Substitutions in an antibody Fv modelled against a phosphopantetheine-binding protein

The target was a small phosphopantetheine-binding protein from Eubacteriales, possibly one domain of a longer chain. The site lay around its C-terminal tail and a neighbouring loop. All structures and outcomes here were computed rather than measured, and real binding may differ.

Target sequence: MSETEKRVKDIWSEVFHTSDIALTDNFFEIGGDSIKGMQIITKLNQQLSFIEVTDFFEYQTIADIAAKIDQDYSWRE

Starting Fv: VH: EVQLVESGPGLVQPSQSLSITCTVSGFDLNLDNVHWVRQSPGKGLEWLGVISGRGKTEYNAAFISRLSITKDNSKSQVFFKMNSLQPNDTAVYYCDRNKRGKQRLDYWGQGTLVTVSA VL: DVLMTQSPLSLPVSLGDQASISCRSSQTVLSSKGINYLEWYLQKPGQSPKLLIYKASNRYYGVPDRFSGSGSGTDFTLKISRVEAEDLGVYYCFQTDHDPPTFGGGTKLEIK

Co-folded model of the target and the binder:
Amino acid sequence: MSETEKRVKDIWSEVFHTSDIALTDNFFEIGGDSIKGMQIITKLNQQLSFIEVTDFFEYQTIADIAAKIDQDYSWRE
Amino acid sequence: EVQLVESGPGLVQPSQSLSITCTVSGFDLNLDNVHWVRQSPGKGLEWLGVISGRGKTEYNAAFISRLSITKDNSKSQVFFKMNSLQPNDTAVYYCDRNKRGKQRLDYWGQGTLVTVSA
Amino acid sequence: DVLMTQSPLSLPVSLGDQASISCRSSQTVLSSKGINYLEWYLQKPGQSPKLLIYKASNRYYGVPDRFSGSGSGTDFTLKISRVEAEDLGVYYCFQTDHDPPTFGGGTKLEIK
């Protein structure tokens, strides 16, 4: 588990009030909603990296969000 | 509060080199990218090049023979150098922030006017 | 290079009117992943450009919802539903799908 994955998992765990979340669990399938989504995005932007609402709907697992944060720093997506 | 500030010479003689320093704050130059764009009456806005957070450079092919972009992460500075200036290189030169993984120029410096005397 | 053609060059309006600005590219800017890499910037008098819209239709953080972008491929539109005095300036479209990235020539929004 990468350092970025650990930090993203900590944020999800705080918002969902449980640490029992796998890196590949889908946000919406484990009970995510728009309130939890905005809480996670706010915490990520404050603590780790800027993530937009549209990115969050595209990257719906801890692993996918962490990989987006860690991808090579090319200026292109 | 992301900021970029360009500092350039103002006036350049024909055939000489232009050097501009972009001093940044509020973001990590090791992670985010800095682009250079100029604005002239004749050609409007032109993209010139980019240096990535990891130091990779890409240049507009029209400028690649005379343009060099470098940086010093520890000083939070990006350096723009363009050789062989001519009067039609007179423009406002901008440095722009591109947050890693976000293909857009979300912060611009105020720009620095460079005049190449006729 | 991809040519970005904006129209009109100048758009005089009254405050409260809707404004519509067109940008057409000489090649598609719809990427192989289905993303339109088309942005809109506003340059107010005496200022540097500021990002308004990215990926054709997404408003950047802090941009009022009276601004909307639309279009795909080669034809794009920026609409301002109720023009305010603070909206005056020159609007530029910008494509980043092809190298080099290229700007449109600008559309000046001015009050009659």

Numbering is sequential along each chain. In the starting model, heavy-chain Asn33, His35, Val50 and Gln103 surrounded target Trp75, while light-chain Asp99 and Lys55 formed salt bridges with target Arg76 and Glu77, respectively. Each step was compared with the reference, the best design up to that point.

With heavy-chain Asn30Phe and Asn98Ile, the complex was predicted to be far more stable. Asn30 had made no lasting contact, whereas Phe30 lay against target Glu3, Thr4 and Arg7. Ile98 rested on target Trp75, which Asn98 had only grazed. The binder also shifted, pairing heavy-chain Asp28 with target Arg7 and bringing heavy-chain Leu31 to target Leu48 and Tyr73. Added nonpolar contact probably helped, though neither substitution was tested alone. Both entered the reference.

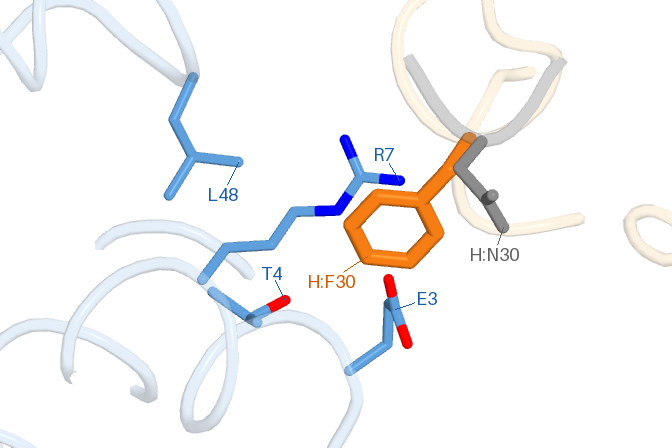
Heavy-chain Asn30Phe near target Glu3, Thr4, Arg7 and Leu48, with the old side chain gray, the new one orange and target residues blue. Here and below, any dashes link polar atoms that lie close in one sampled model; a bond that most other predictions lack is treated as absent in the text.

The variant with heavy-chain Asp28Arg and Glu58Tyr seemed, in the model, to bind far less strongly than the reference. It could not be placed reliably on the target. Asp28 had paired with target Arg7, and Glu58 with target Arg76 while hydrogen-bonding to Trp75. Removing these acids, and setting an arginine opposite Arg7, plausibly spoiled the charge match.

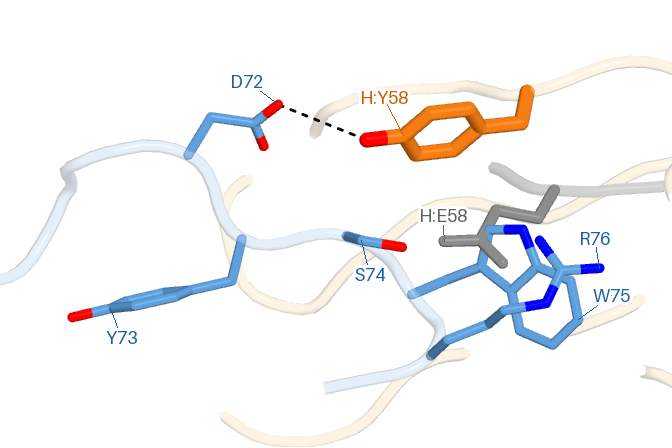
Heavy-chain Glu58Tyr near target Trp75 and Arg76.

For heavy-chain Ser52Gly and Arg54Glu with light-chain Lys55Ser, the computed affinity was much lower. No dependable binding arrangement emerged. Ser52 and Arg54 had flanked target Tyr73, and Arg54 and Lys55 had formed salt bridges with target Asp70 and Glu77, respectively. Losing positive charge beside these acids was a likely cause.

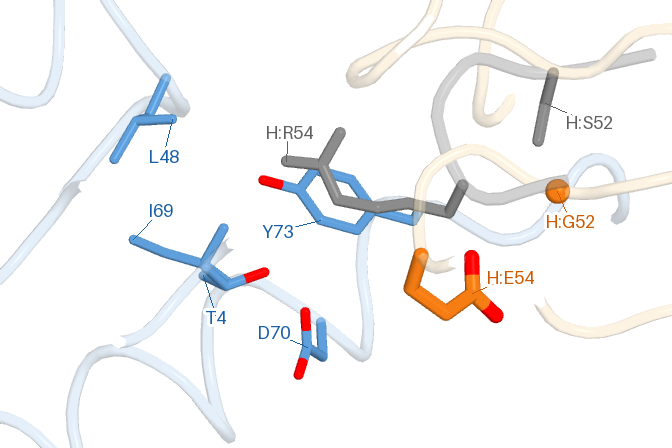
Heavy-chain Arg54Glu and Ser52Gly near target Asp70 and Tyr73.

Swapping in heavy-chain Arg100Tyr was expected to leave a far weaker binder. Arg100 had lain along target Leu48 and hydrogen-bonded to the backbone of Gln46 and Leu48. Tyrosine may have been unable to replace those bonds in this setting, but the variant's placement was too uncertain to tell.

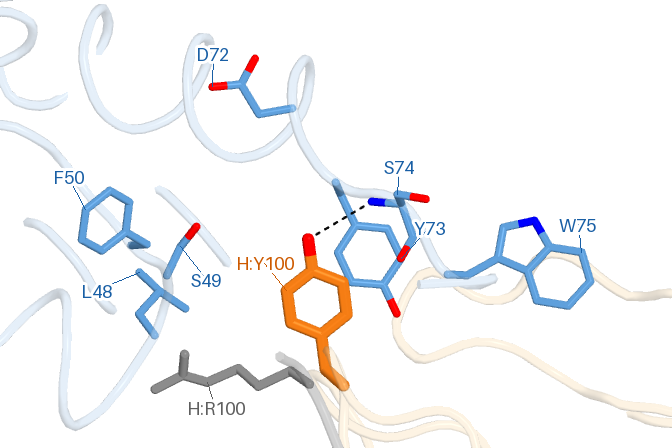
Heavy-chain Arg100Tyr near target Leu48, Ser49 and Tyr73.

With heavy-chain Ser52Asn, the modelled complex was more stable. Both residues sat against target Tyr73, so the contacts gave no clear explanation, although the larger amide may have fitted the ring more closely. Asn52 was carried forward.

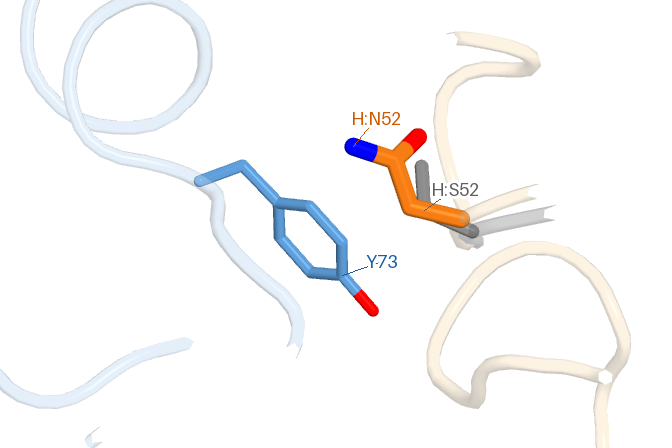
Heavy-chain Ser52Asn beside target Tyr73.

The heavy-chain Lys102Gln variant appeared, by prediction, to bind about as strongly as the reference. Either side chain only brushed target Glu77, suggesting that the charge at this CDR-H3 position contributed little. Lys102 was retained.

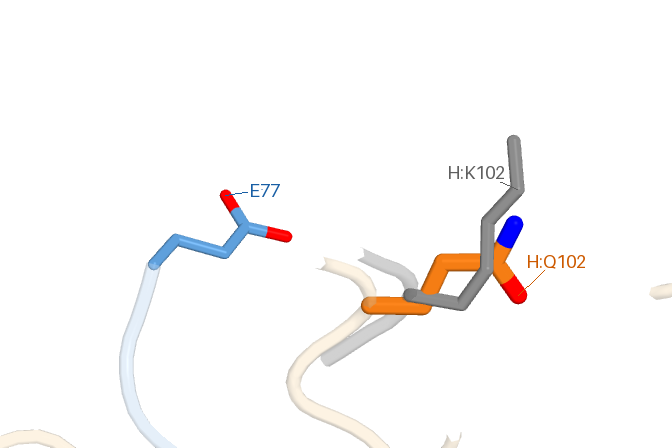
Heavy-chain Lys102Gln beside target Glu77.

For heavy-chain Asp32Lys, Gly53Val and Arg100Leu, the predicted affinity was far lower. The model found no convincing orientation. Asp32 and Gly53 had been at the margin of target Tyr73, and Arg100 had bonded to the backbone of target Gln46, which a leucine side chain cannot do. Crowding near Tyr73 was also possible.

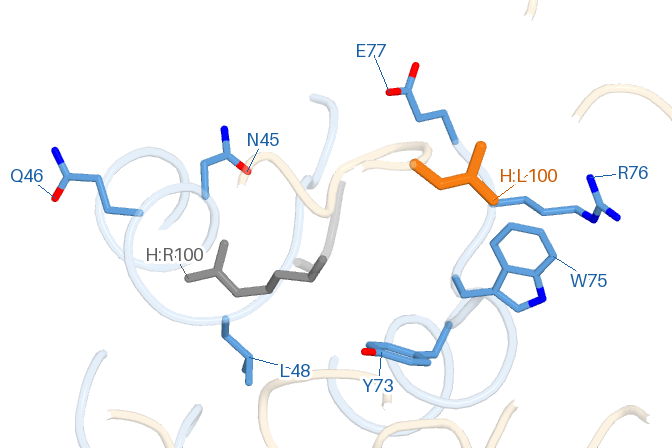
Heavy-chain Arg100Leu near target Gln46 and Leu48.

Introducing heavy-chain Phe30Asn and His35Trp with light-chain His98Gln gave a much weaker binder in the calculation. Its position on the target was unresolved. The variant gave up the ring covering target Glu3, Thr4 and Arg7, and added bulk where His35 had already met target Trp75. Either could have mattered, whereas His98 had scarcely reached target Arg76.

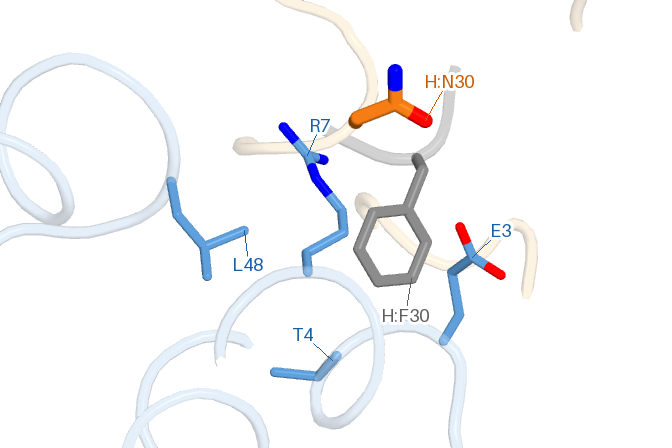
Heavy-chain Phe30Asn near target Glu3, Thr4 and Arg7.

With heavy-chain Gln103Arg, the complex was expected to be far less stable. Gln103 had lain across target Trp75, Arg76 and Glu77, with hydrogen bonds to Glu77. Arg103 kept contact with the first two but brought positive charge close to Arg76. Target Glu77 also lost heavy-chain Arg104 and light-chain Tyr37 as partners, gaining a backbone bond to heavy-chain Gly101. Repulsion and a disturbed tail probably explained the result.

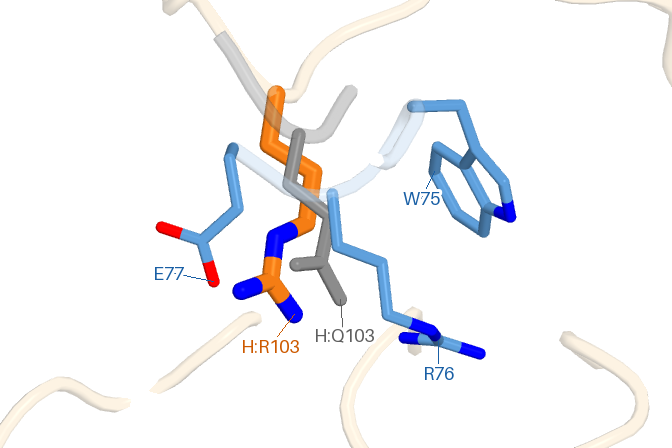
Heavy-chain Gln103Arg beside target Trp75, Arg76 and Glu77.

The variant with heavy-chain Gly53Phe and Lys102His and light-chain Asp97Arg was predicted to bind far less strongly. No trustworthy complex was obtained. The original residues had made only glancing contact with target Tyr73, Glu77 and Arg76, respectively. Phe53 may have lacked room, or Arg97 may have repelled Arg76.

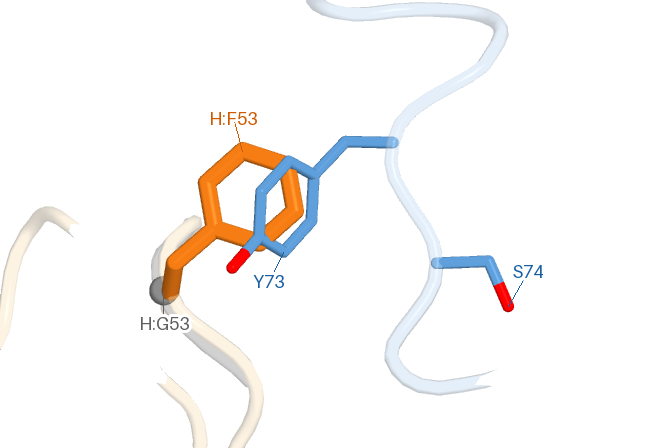
Heavy-chain Gly53Phe near target Tyr73 and Ser74.

For heavy-chain Phe30Leu with light-chain His98Gln, the modelled affinity was much lower. Leu30 left the helix bearing target Glu3, Thr4 and Arg7 and merely skimmed Tyr73, while Gln98 lost the faint contact with target Arg76. The binder shifted, and heavy-chain Asp28 and Leu31 lost their partners, although heavy-chain Arg54 and Lys56 found new contacts. The aromatic ring seemed to anchor CDR-H1, but an effect of His98Gln could not be excluded.

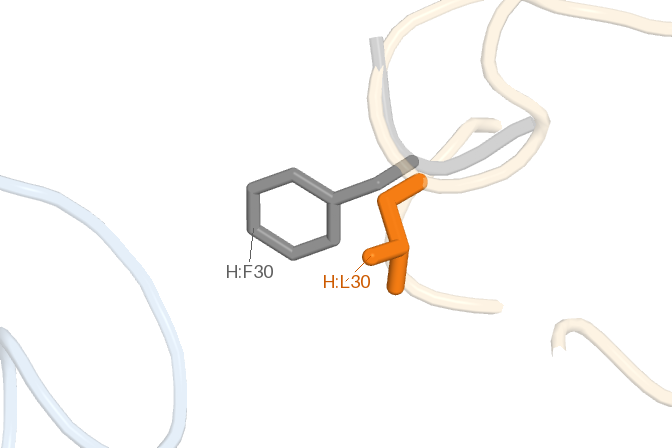
Heavy-chain Phe30Leu, shown without target residues.

Swapping in light-chain Asp97Glu was predicted to leave a far weaker binder. Both acids hardly contacted target Arg76, so the local contacts did not explain this. Elsewhere, hydrogen bonds from heavy-chain Asn33, Arg100 and Gln103 to target Tyr73, Gln46 and Glu77, respectively, were lost, while heavy-chain Asn33 and Asn52 bonded to the tail's backbone. The effect was perhaps indirect.

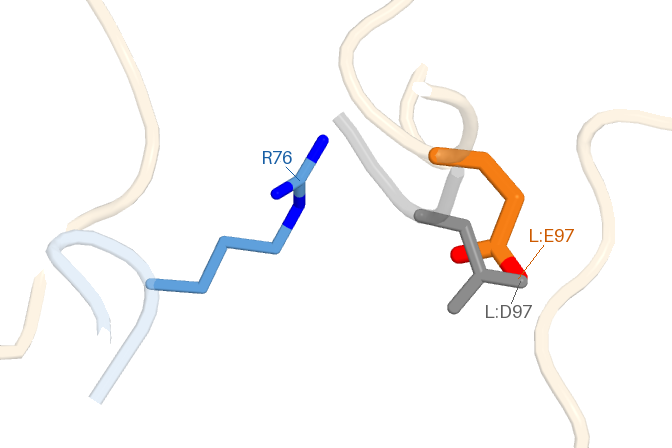
Light-chain Asp97Glu beside target Arg76.

With heavy-chain Asp28Ser and light-chain Lys55Met and Asp99Tyr, the computed complex was much less stable. The Fv could not be located with confidence. The original residues had formed salt bridges with target Arg7, Glu77 and Arg76, respectively, which neutral replacements could not supply. Their individual importance remained unknown.

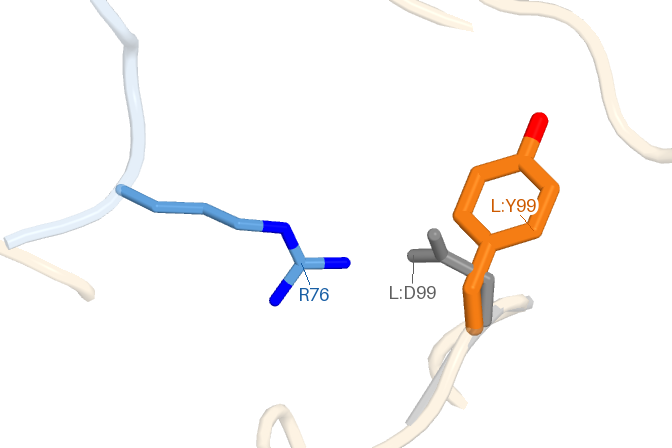
Light-chain Asp99Tyr near target Arg76.

The heavy-chain Asn33Gln variant seemed, in the prediction, to bind far less strongly. Asn33 had hydrogen-bonded to target Tyr73 and touched both it and Trp75. Gln33 stayed on Trp75 and bonded to its backbone, but left Tyr73. The extra methylene apparently carried the amide away from its better partner.

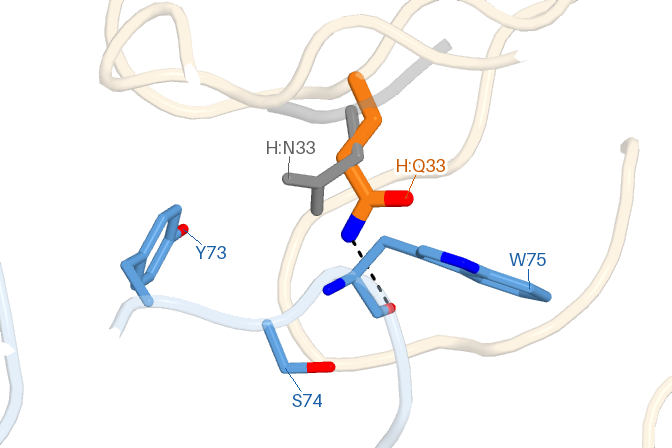
Heavy-chain Asn33Gln near target Tyr73 and Trp75.

For heavy-chain Leu31Ile and Arg100Tyr with light-chain Ile35Lys, the predicted affinity was higher. Ile31 preserved the contact with target Leu48 and the backbone bond to Tyr73. Tyr100 exchanged the arginine's contacts with target Gln46 and Leu48 for a hydrogen bond to Ser49 and packing against Ser49 and Tyr73. Lys35 made no persistent contact, where Ile35 had brushed target Glu77. Since Arg100Tyr alone had fared poorly, its effect apparently depended on the accompanying substitutions or on heavy-chain Asn52. All three were kept.

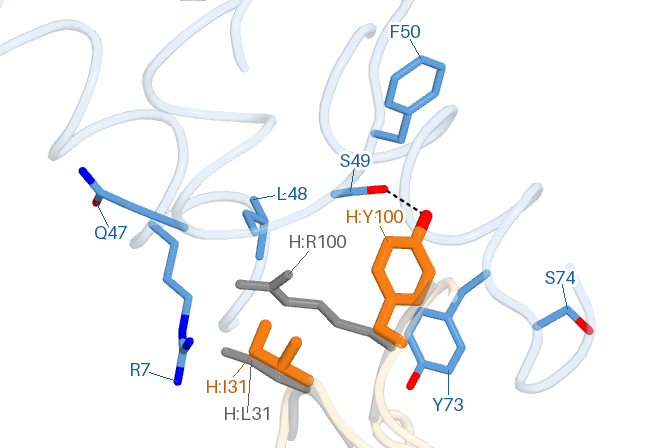
Heavy-chain Arg100Tyr and Leu31Ile near target Leu48, Ser49 and Tyr73.

This was the best design overall, predicted to bind far more strongly than the start and modelled with a confident interface. It carried heavy-chain Asn30Phe, Leu31Ile, Ser52Asn, Asn98Ile and Arg100Tyr, and light-chain Ile35Lys.

Final Fv: VH: EVQLVESGPGLVQPSQSLSITCTVSGFDLFIDNVHWVRQSPGKGLEWLGVINGRGKTEYNAAFISRLSITKDNSKSQVFFKMNSLQPNDTAVYYCDRIKYGKQRLDYWGQGTLVTVSA VL: DVLMTQSPLSLPVSLGDQASISCRSSQTVLSSKGKNYLEWYLQKPGQSPKLLIYKASNRYYGVPDRFSGSGSGTDFTLKISRVEAEDLGVYYCFQTDHDPPTFGGGTKLEIK

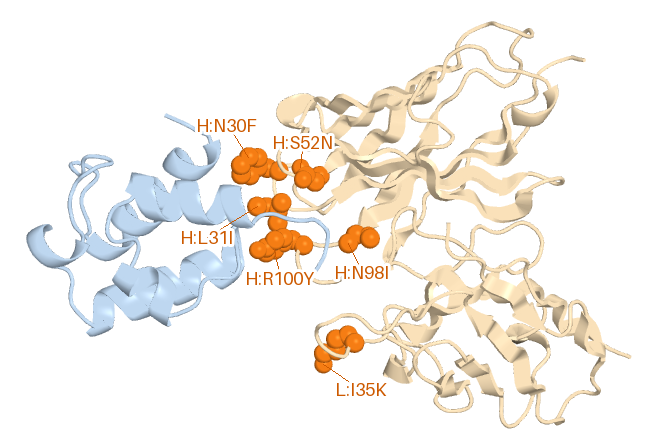
The whole final complex, with the target pale blue, the binder pale orange and side chains that differ from the start as orange spheres.

Overall, the predictions favored a binder that enclosed the target's aromatic tail and extended onto its first helix. In the heavy chain, this meant an aromatic ring at 30 against target Glu3, Thr4 and Arg7, aliphatic side chains at 31 and 98 against target Leu48 and Trp75, short amides at 33 and 52 beside target Tyr73, and neutral Gln103 along the tail. Tyr100 was favored only in combination. The preferred designs also kept opposite charges paired: heavy-chain Asp28 with target Arg7, heavy-chain Arg54 with target Asp70, light-chain Asp99 with target Arg76, and light-chain Lys55 and heavy-chain Arg104 with target Glu77. The predictions argued against positive charge near target Arg76 and against lengthening heavy-chain Asn33 or light-chain Asp97. Less directly, from combined substitutions, they disfavored removing the salt bridges, replacing heavy-chain Phe30, or adding bulk at heavy-chain His35 and Gly53.